The target is the putative HNH nuclease YajD from Bacillota.

Target sequence: MLKKTCKCGTIISYEKQHCNKCLAEIEKKRKEHQKKYDQEIRYKRDKKYHVFYKSDEWKRVKTLALVRDKGLCQWCLKEGRVRSADVVHHIQEIKKMWEKRLSLDNLVSLCHECHNRHHNKR

Starting nanobody, numbered sequentially rather than by an antibody scheme: EVQLVESGGGLVQPGGSLTLSCAASGFTFSTYIMAWYRQAPGKKRELVAGISDSGNAGYMDSVKGRFTISRDNAKNSVYLQMNSLRAEDTAVYYCAAIGVGPSGDFYWGQGTLVTVSS

This is the structural model for those sequences.
Amino acid sequence: MLKKTCKCGTIISYEKQHCNKCLAEIEKKRKEHQKKYDQEIRYKRDKKYHVFYKSDEWKRVKTLALVRDKGLCQWCLKEGRVRSADVVHHIQEIKKMWEKRLSLDNLVSLCHECHNRHHNKR
Amino acid sequence: EVQLVESGGGLVQPGGSLTLSCAASGFTFSTYIMAWYRQAPGKKRELVAGISDSGNAGYMDSVKGRFTISRDNAKNSVYLQMNSLRAEDTAVYYCAAIGVGPSGDFYWGQGTLVTVSS
């Protein structure tokens, strides 16, 4: 029976390229590389939205929305409760509808509770 | 006691200019969003412009390019520079203060009349 030495020194059958330990390490490194690559693609995609929320254009329209809504959570108000707004929410998400990112009618002032409840239903 | 006192209203010809002022007291001015609203006879009170605590100013389309909102936190004052005035700008102008966060409140002033007429 023909034998050969793996790179790590383990004796294996001649027809194999690697021992089981080396094969597991190769696969682990491949998965780690793919994970890092996926993280880099996600970062570049999300950078556009990060830049938008820091923009002067966003800050200006956010101010108008808060003033229009009198600083109150609009969903609490519809339910007969008075609660201060914490965020300005895009009714249609900018990831789905970029062209409405600055449209005042696509903005609503919400408290954290209403904003979180909406996202949890998705 | 919170007070918002508007001044600077008056009679002006079309194409003219006015500066409205609003002096604020009784709250921490620098942390509030300030705004101008207006109410024409027989109409609902409408937003004109707002300015955040950090100075980001926003305008409704009807006044964009003609009106400028500004604030001076050292004087606890907000201003509305109105240029190229039109007859449809005739209204009572109200200063408003909008608190955001846990202790946020909303305050109105008493208003100042602006009449644009030939």

Every structure and binding outcome here comes from prediction, and none has been measured.

In terms of predicted binding, Ala35Trp+Ile51Gln makes the nanobody far inferior to the starting design, which is the first parent. In the parent, Ala35 of CDR1 sits against target Val67, and Ile51 of CDR2 only grazes target Thr63. The variant has no reliable placement on the target. An indole probably cannot fit where a methyl group meets the target helix, though the polar glutamine may also unsettle the nanobody.

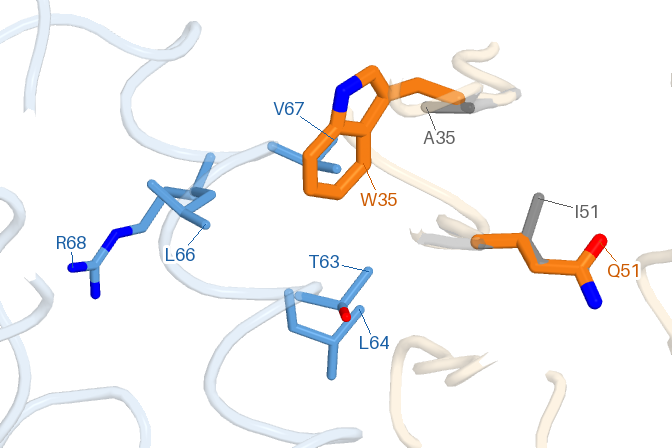
Ala35Trp+Ile51Gln overlaid on the parent's pose near target Thr63 and Val67, with old side chains gray, new ones orange and target residues blue. These views use one predicted model apiece and draw its polar contacts as dashes; the description keeps to bonds found in a majority of the models.

Ile33Val+Gly58Asn is likely, relative to the parent, very detrimental to modelled binding. Ile33 of CDR1 rests on target Leu66, while Gly58 of CDR2 lightly touches target Arg60 and Leu64. No convincing complex emerges for the variant. Valine trims a hydrophobic contact and asparagine adds a side chain close to the helix, so either could be responsible.

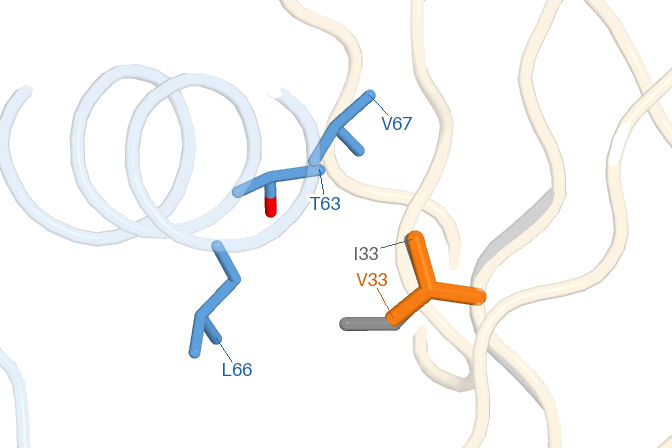
Ile33Val overlaid on the parent's pose, beside target Thr63, Leu66 and Val67.

One would expect the Gly58Trp+Gly101Thr variant to bind much more weakly than the parent. Its position on the target is uncertain. Tryptophan may collide with the helix that binder Gly58 skims. In CDR3, the backbone of Gly101 hydrogen-bonds to target Ser84, and a branched threonine could disfavor the loop shape that allows this bond.

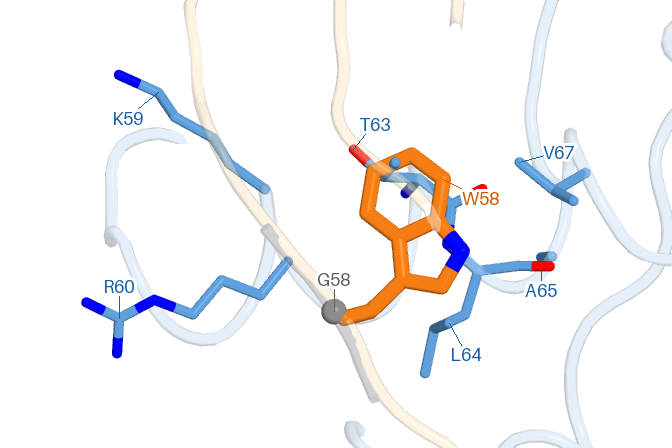
Gly58Trp overlaid on the parent's pose, with target Arg60, Thr63 and Leu64.

It would seem that Asn56Tyr+Ala57Pro leaves predicted affinity higher, and this variant becomes the parent. Asn56 of CDR2 meets only target Lys59, whereas the tyrosine lies against target Asp56, Lys59 and Arg60. An aromatic ring suits the long aliphatic stems of lysine and arginine, and its hydroxyl tolerates charged surroundings. Binder position 57 just brushes target Arg60 before and after. The wider contact points to tyrosine as the source of the gain, but proline may contribute by stiffening the loop.

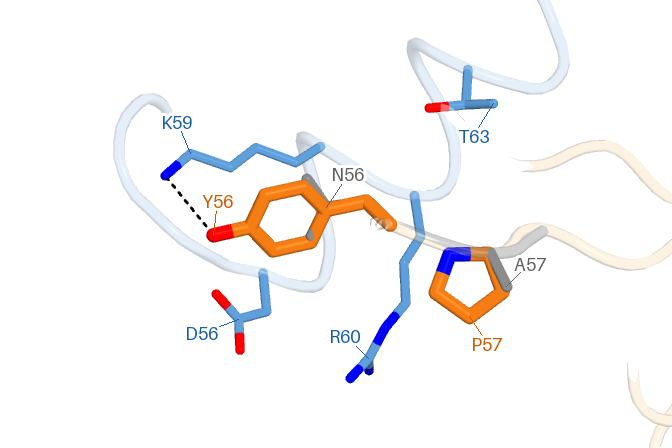
Asn56Tyr+Ala57Pro with target Asp56, Lys59, Arg60 and Thr63.

Gly58Leu+Phe106Pro is predicted to make the nanobody a far poorer binder than the new parent. Phe106 of CDR3 normally leans on target Lys70, and proline both removes that ring and constrains the backbone. Leucine adds bulk where the binder's glycine passes close to target Arg60 and Leu64. With no dependable pose for the variant, both explanations remain inferences.

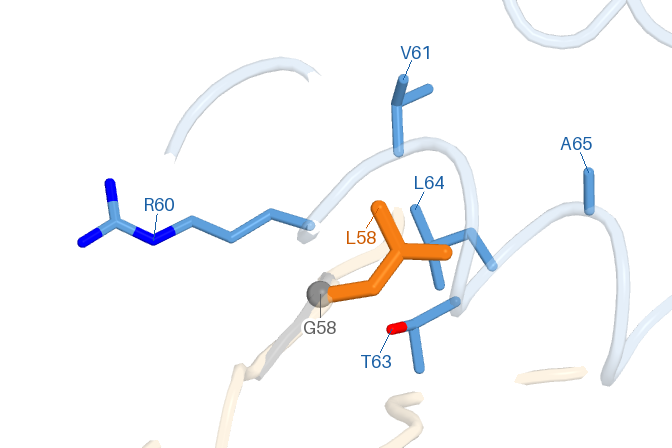
Gly58Leu overlaid on the parent's pose, near target Arg60, Val61 and Leu64.

Relative to the parent, Pro57His+Tyr59Ile is likely detrimental to computed binding. The contacts do not explain the drop: binder position 57 still grazes target Arg60, and position 59 still grazes target Leu64. Losing proline's restraint on CDR2 is one possibility, and altered packing within the nanobody is another.

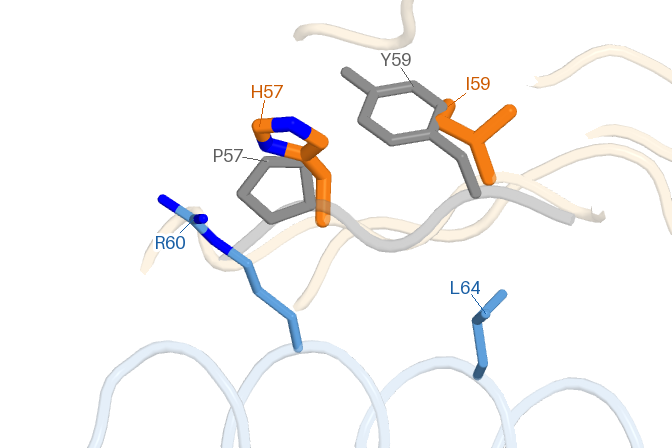
Pro57His+Tyr59Ile beside target Arg60 and Leu64.

The Ser52Asn+Gly99Lys variant would be expected to bind far less tightly than the parent. It cannot be placed with confidence. Ser52 of CDR2 fits against target Thr63, where a longer amide may be crowded. Gly99 of CDR3 makes glancing contact with target Gly71, so lysine brings both bulk and positive charge toward a loop that already carries target Lys70.

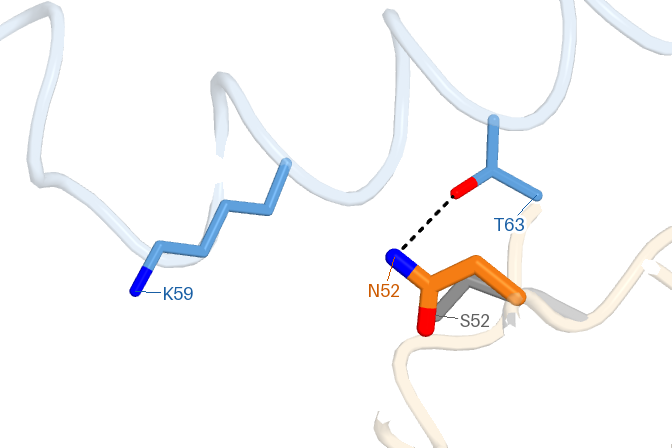
Ser52Asn with target Lys59 and Thr63.

Tyr56Asp+Pro57Thr appears to leave modelled affinity much lower. The binder's new aspartate keeps contact with target Lys59 but loses the tyrosine's reach to target Asp56 and Arg60. Threonine, like proline, hardly touches target Arg60. A negative charge might look attractive beside two basic residues, but the result suggests that covering this patch matters more, and the target's own aspartate may repel it. The loss of proline could add to the cost.

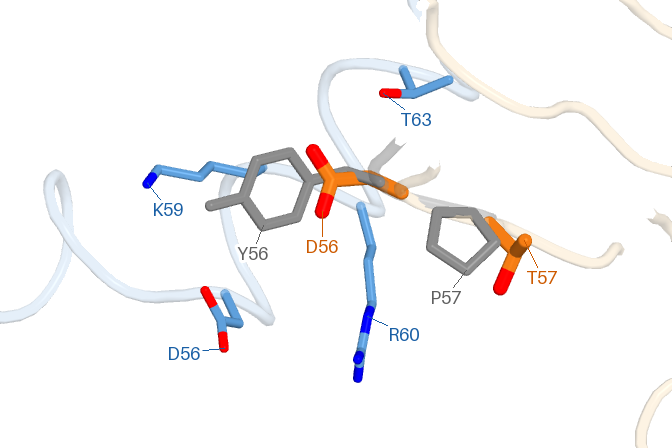
Tyr56Asp+Pro57Thr with target Asp56, Lys59, Arg60 and Thr63.

For predicted binding, Tyr56Lys+Phe106Glu makes the nanobody far inferior to the parent. Two aromatic contacts are replaced together, one on target Asp56, Lys59 and Arg60 and the other on target Lys70, and no trustworthy pose remains. Lysine could be repelled by the basic side chains on the helix. Glutamate could in principle pair with target Lys70, but any such benefit fails to rescue the variant.

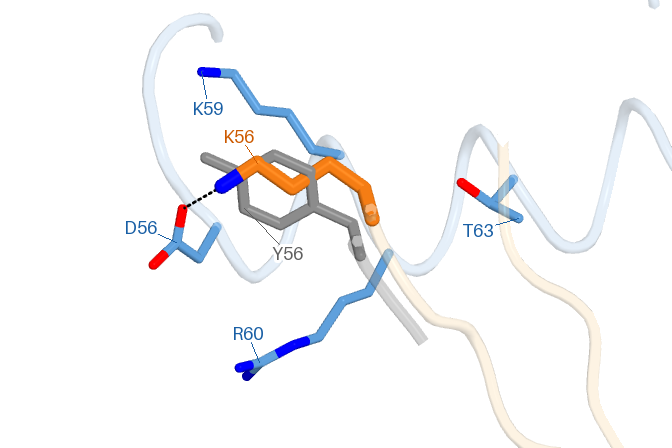
Tyr56Lys near target Asp56, Lys59 and Arg60.

Ile51Tyr+Tyr59Ile is likely neutral for modelled binding, and the parent is kept. Binder positions 51 and 59 retain their faint contacts with target Thr63 and Leu64, respectively, which suggests that neither side chain carries much of the interface. Because Tyr59Ile is tolerated here, Pro57His becomes the stronger suspect in the earlier pairing, unless Ile51Tyr is compensating for a loss.

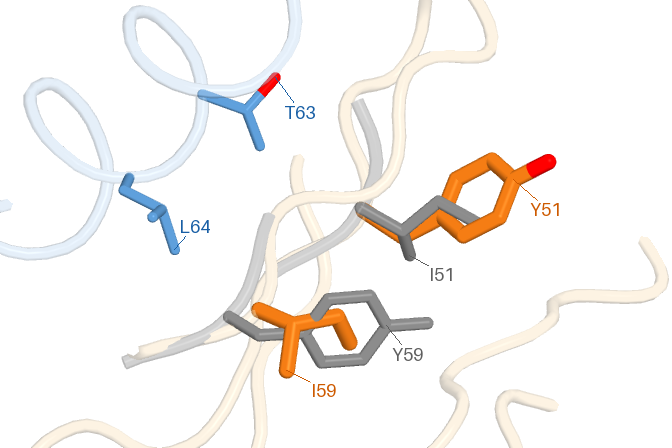
Ile51Tyr+Tyr59Ile beside target Thr63 and Leu64.

One would expect Ile51Asn+Pro102His to bind more weakly than the parent. Asparagine grazes target Thr63 just as isoleucine does. In CDR3, histidine gains a light touch on target Ser84, where proline has no lasting contact. These contacts do not account for the loss. Binder position 51 may need a large, mostly nonpolar side chain to support CDR2, which would fit the tolerance of tyrosine, or Pro102 may help shape CDR3.

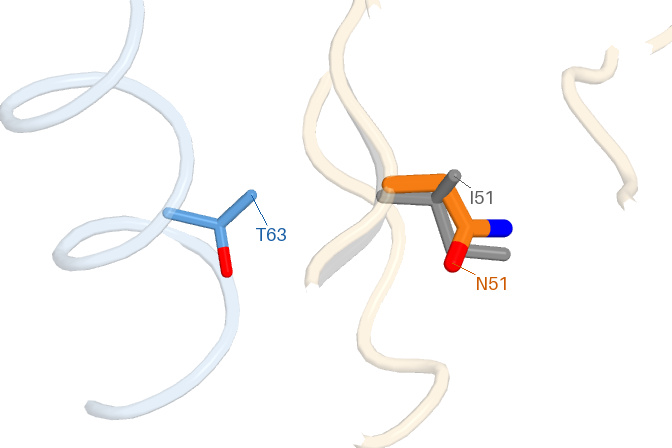
Ile51Asn next to target Thr63.

It would seem that Gly58Pro+Gly99Ala leaves computed affinity far lower. The two binder glycines only skim the target, Gly58 at Arg60 and Leu64 and Gly99 at Gly71, yet the variant has no well-defined binding mode. A glycine can matter despite little contact, because it permits close approach and unusual backbone angles. Proline is especially restrictive for the backbone.

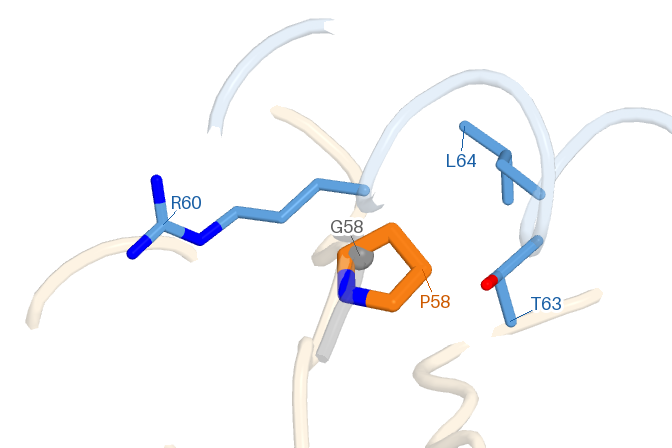
Gly58Pro with target Arg60, Thr63 and Leu64.

As a binder, Ile33Phe+Gly50Ile is predicted to be far inferior to the parent. Gly50 of CDR2 lies just within reach of target Thr63, Leu64 and Val67, and binder Ile33 already meets target Leu66. Both mutations enlarge residues facing the helix, and the variant finds no reliable pose. Hydrophobic side chains suit this surface chemically, but there is probably too little room for these.

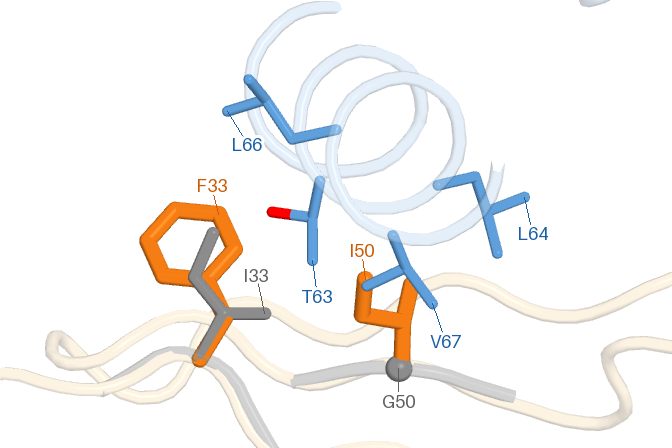
Ile33Phe+Gly50Ile overlaid on the parent's pose, with target Thr63, Leu64, Leu66 and Val67.

Gly58Ala+Phe106His is likely, relative to the parent, very harmful to predicted binding. The arrangement of the complex is again uncertain. Even a methyl group may be too much opposite target Arg60 and Leu64, although the smaller, more polar histidine may also be a poor substitute for phenylalanine against target Lys70.

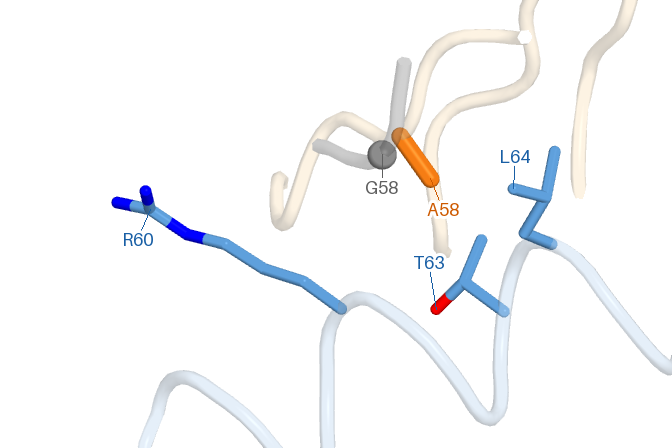
Gly58Ala beside target Arg60, Thr63 and Leu64.

Compared with the parent, Tyr56Asn+Gly99Ser is expected to bind much more weakly. It gives up the ring that spans target Asp56, Lys59 and Arg60, adds a side chain near target Gly71, and yields no credible pose. The starting design docks with asparagine at position 56, so the reversion alone seems an incomplete explanation. Suspicion also falls on binder position 99, where lysine and alanine accompany similar losses.

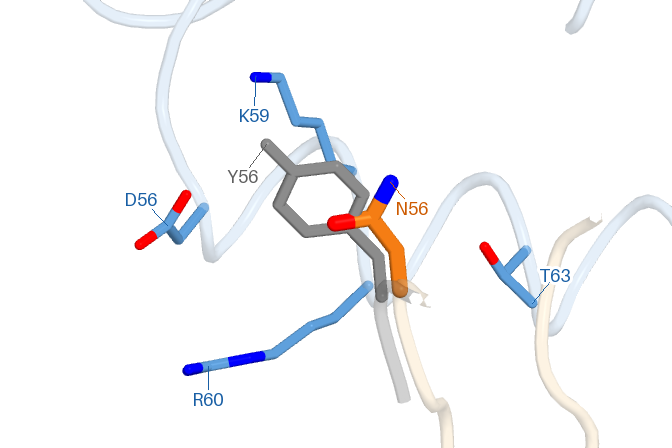
Tyr56Asn with target Asp56, Lys59 and Arg60.

Thr31Ser+Gly104Thr appears to leave predicted affinity higher, and both mutations are carried into a new parent. Gly104 of CDR3 only brushes target Ser84, whereas threonine settles against target Leu72, Val82, Arg83 and Ser84. Its methyl group suits the nonpolar leucine and valine, and its hydroxyl is compatible with their polar neighbors. Position 31 of CDR1 has no persistent target contact with either side chain, so Gly104Thr is the more plausible contributor, though it is not tested alone.

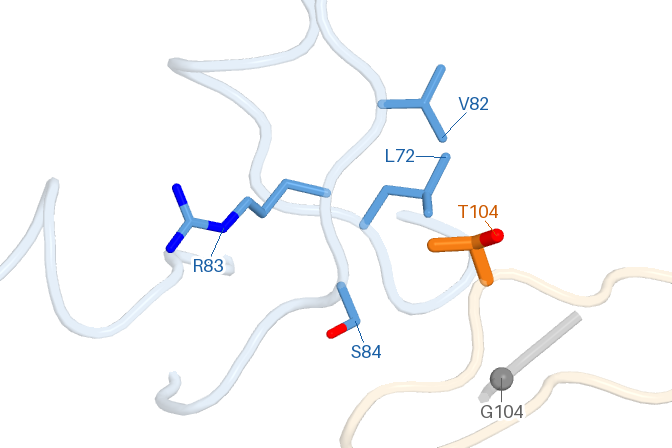
Gly104Thr with target Leu72, Val82, Arg83 and Ser84.

In terms of modelled binding, Pro57Gln+Gly58Ile makes the nanobody far inferior to this parent. Both original residues lightly touch target Arg60, and the glycine also grazes target Leu64. The variant cannot be positioned reliably. A branched isoleucine presumably crowds the helix, consistent with every other replacement of binder Gly58, while glutamine may loosen CDR2.

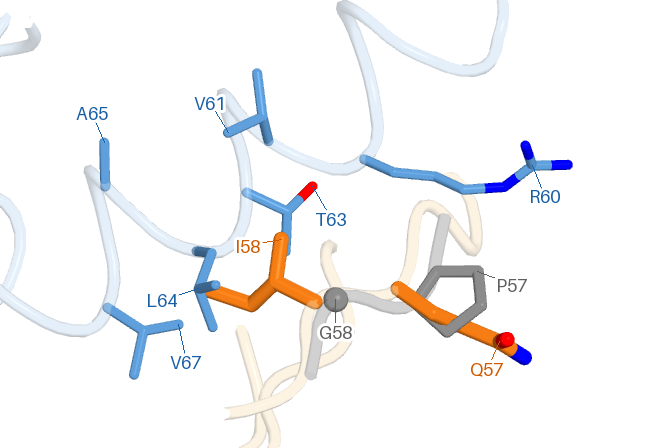
Pro57Gln+Gly58Ile overlaid on the parent's pose, near target Arg60, Thr63 and Leu64.

Tyr56Asp+Ile98His is likely very detrimental to computed binding relative to the parent. In this parent, Tyr56 covers target Asp56, Lys59 and Arg60 and also makes a backbone hydrogen bond to target Thr63. Ile98 of CDR3 rests against target Val67 and Lys70. The variant has no convincing pose, plausibly because aspartate shrinks one contact surface while histidine puts a polar ring into a largely nonpolar one.

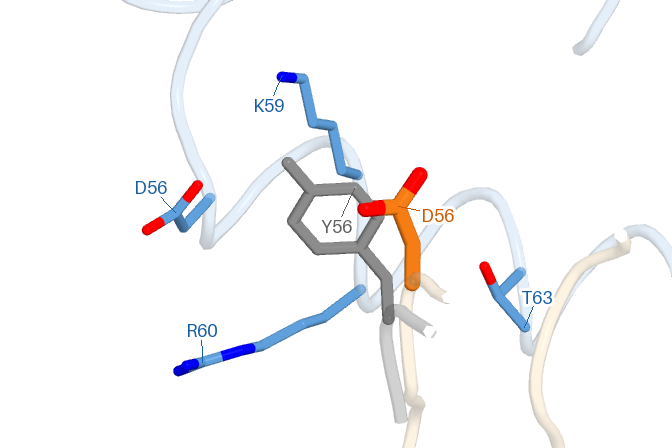
Tyr56Asp beside target Asp56, Lys59, Arg60 and Thr63.

The best design overall is Thr31Ser+Asn56Tyr+Ala57Pro+Gly104Thr. It is predicted to bind far better than the starting nanobody, and its interface is modelled with moderate confidence.

Final sequence: EVQLVESGGGLVQPGGSLTLSCAASGFTFSSYIMAWYRQAPGKKRELVAGISDSGYPGYMDSVKGRFTISRDNAKNSVYLQMNSLRAEDTAVYYCAAIGVGPSTDFYWGQGTLVTVSS

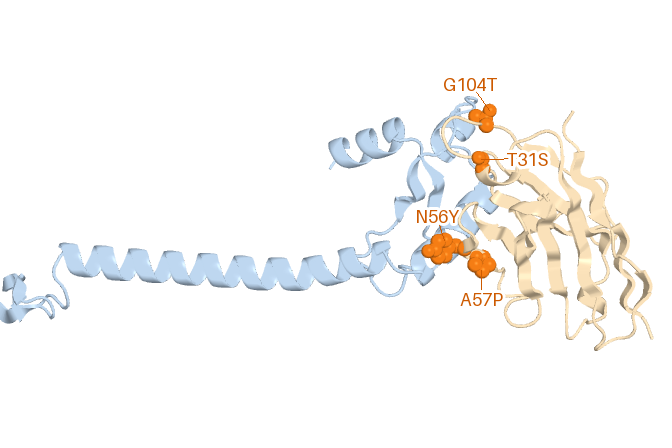
The whole final complex, with the target pale blue, the nanobody pale orange and the side chains that differ from the start as orange spheres.

The predictions favor a binder that fits closely along the target's helical surface from Asp56 to Arg68 and extends onto the neighboring loops. The center is mostly hydrophobic. Binder Ala35, Tyr37, Leu47 and Ile98 gather around target Val67, with Tyr37 also hydrogen-bonding to its backbone. Binder Ile33 covers target Leu66, and the small binder Ser52 meets target Thr63. The framework contributes further, through Leu47 on target Leu64 and Arg68 and Met60 on target Leu64 and Leu104, although no variant tests these positions.

The predicted gains appear on either side of that center. They favor tyrosine at binder position 56, paired with Pro57, to cover target Asp56, Lys59 and Arg60, and a compact threonine at binder position 104 to meet target Leu72 and Val82 through Ser84. They also favor keeping the nonpolar ring of binder Phe106 against target Lys70. Binder positions 51 and 59 allow some latitude, accepting tyrosine and isoleucine together.

The models disfavor replacing binder Gly58 or Gly99, adding bulk at positions 35, 50 or 52, resizing Ile33, and putting charged or strongly polar side chains at positions 56, 98 or 106. Each of these warnings rests on paired mutations, and the one for Gly58 has the most repeated support. Overall, the predictions favor keeping residues small where the nanobody lies close to the helix, and adding surface where a side chain has room to reach more of the target.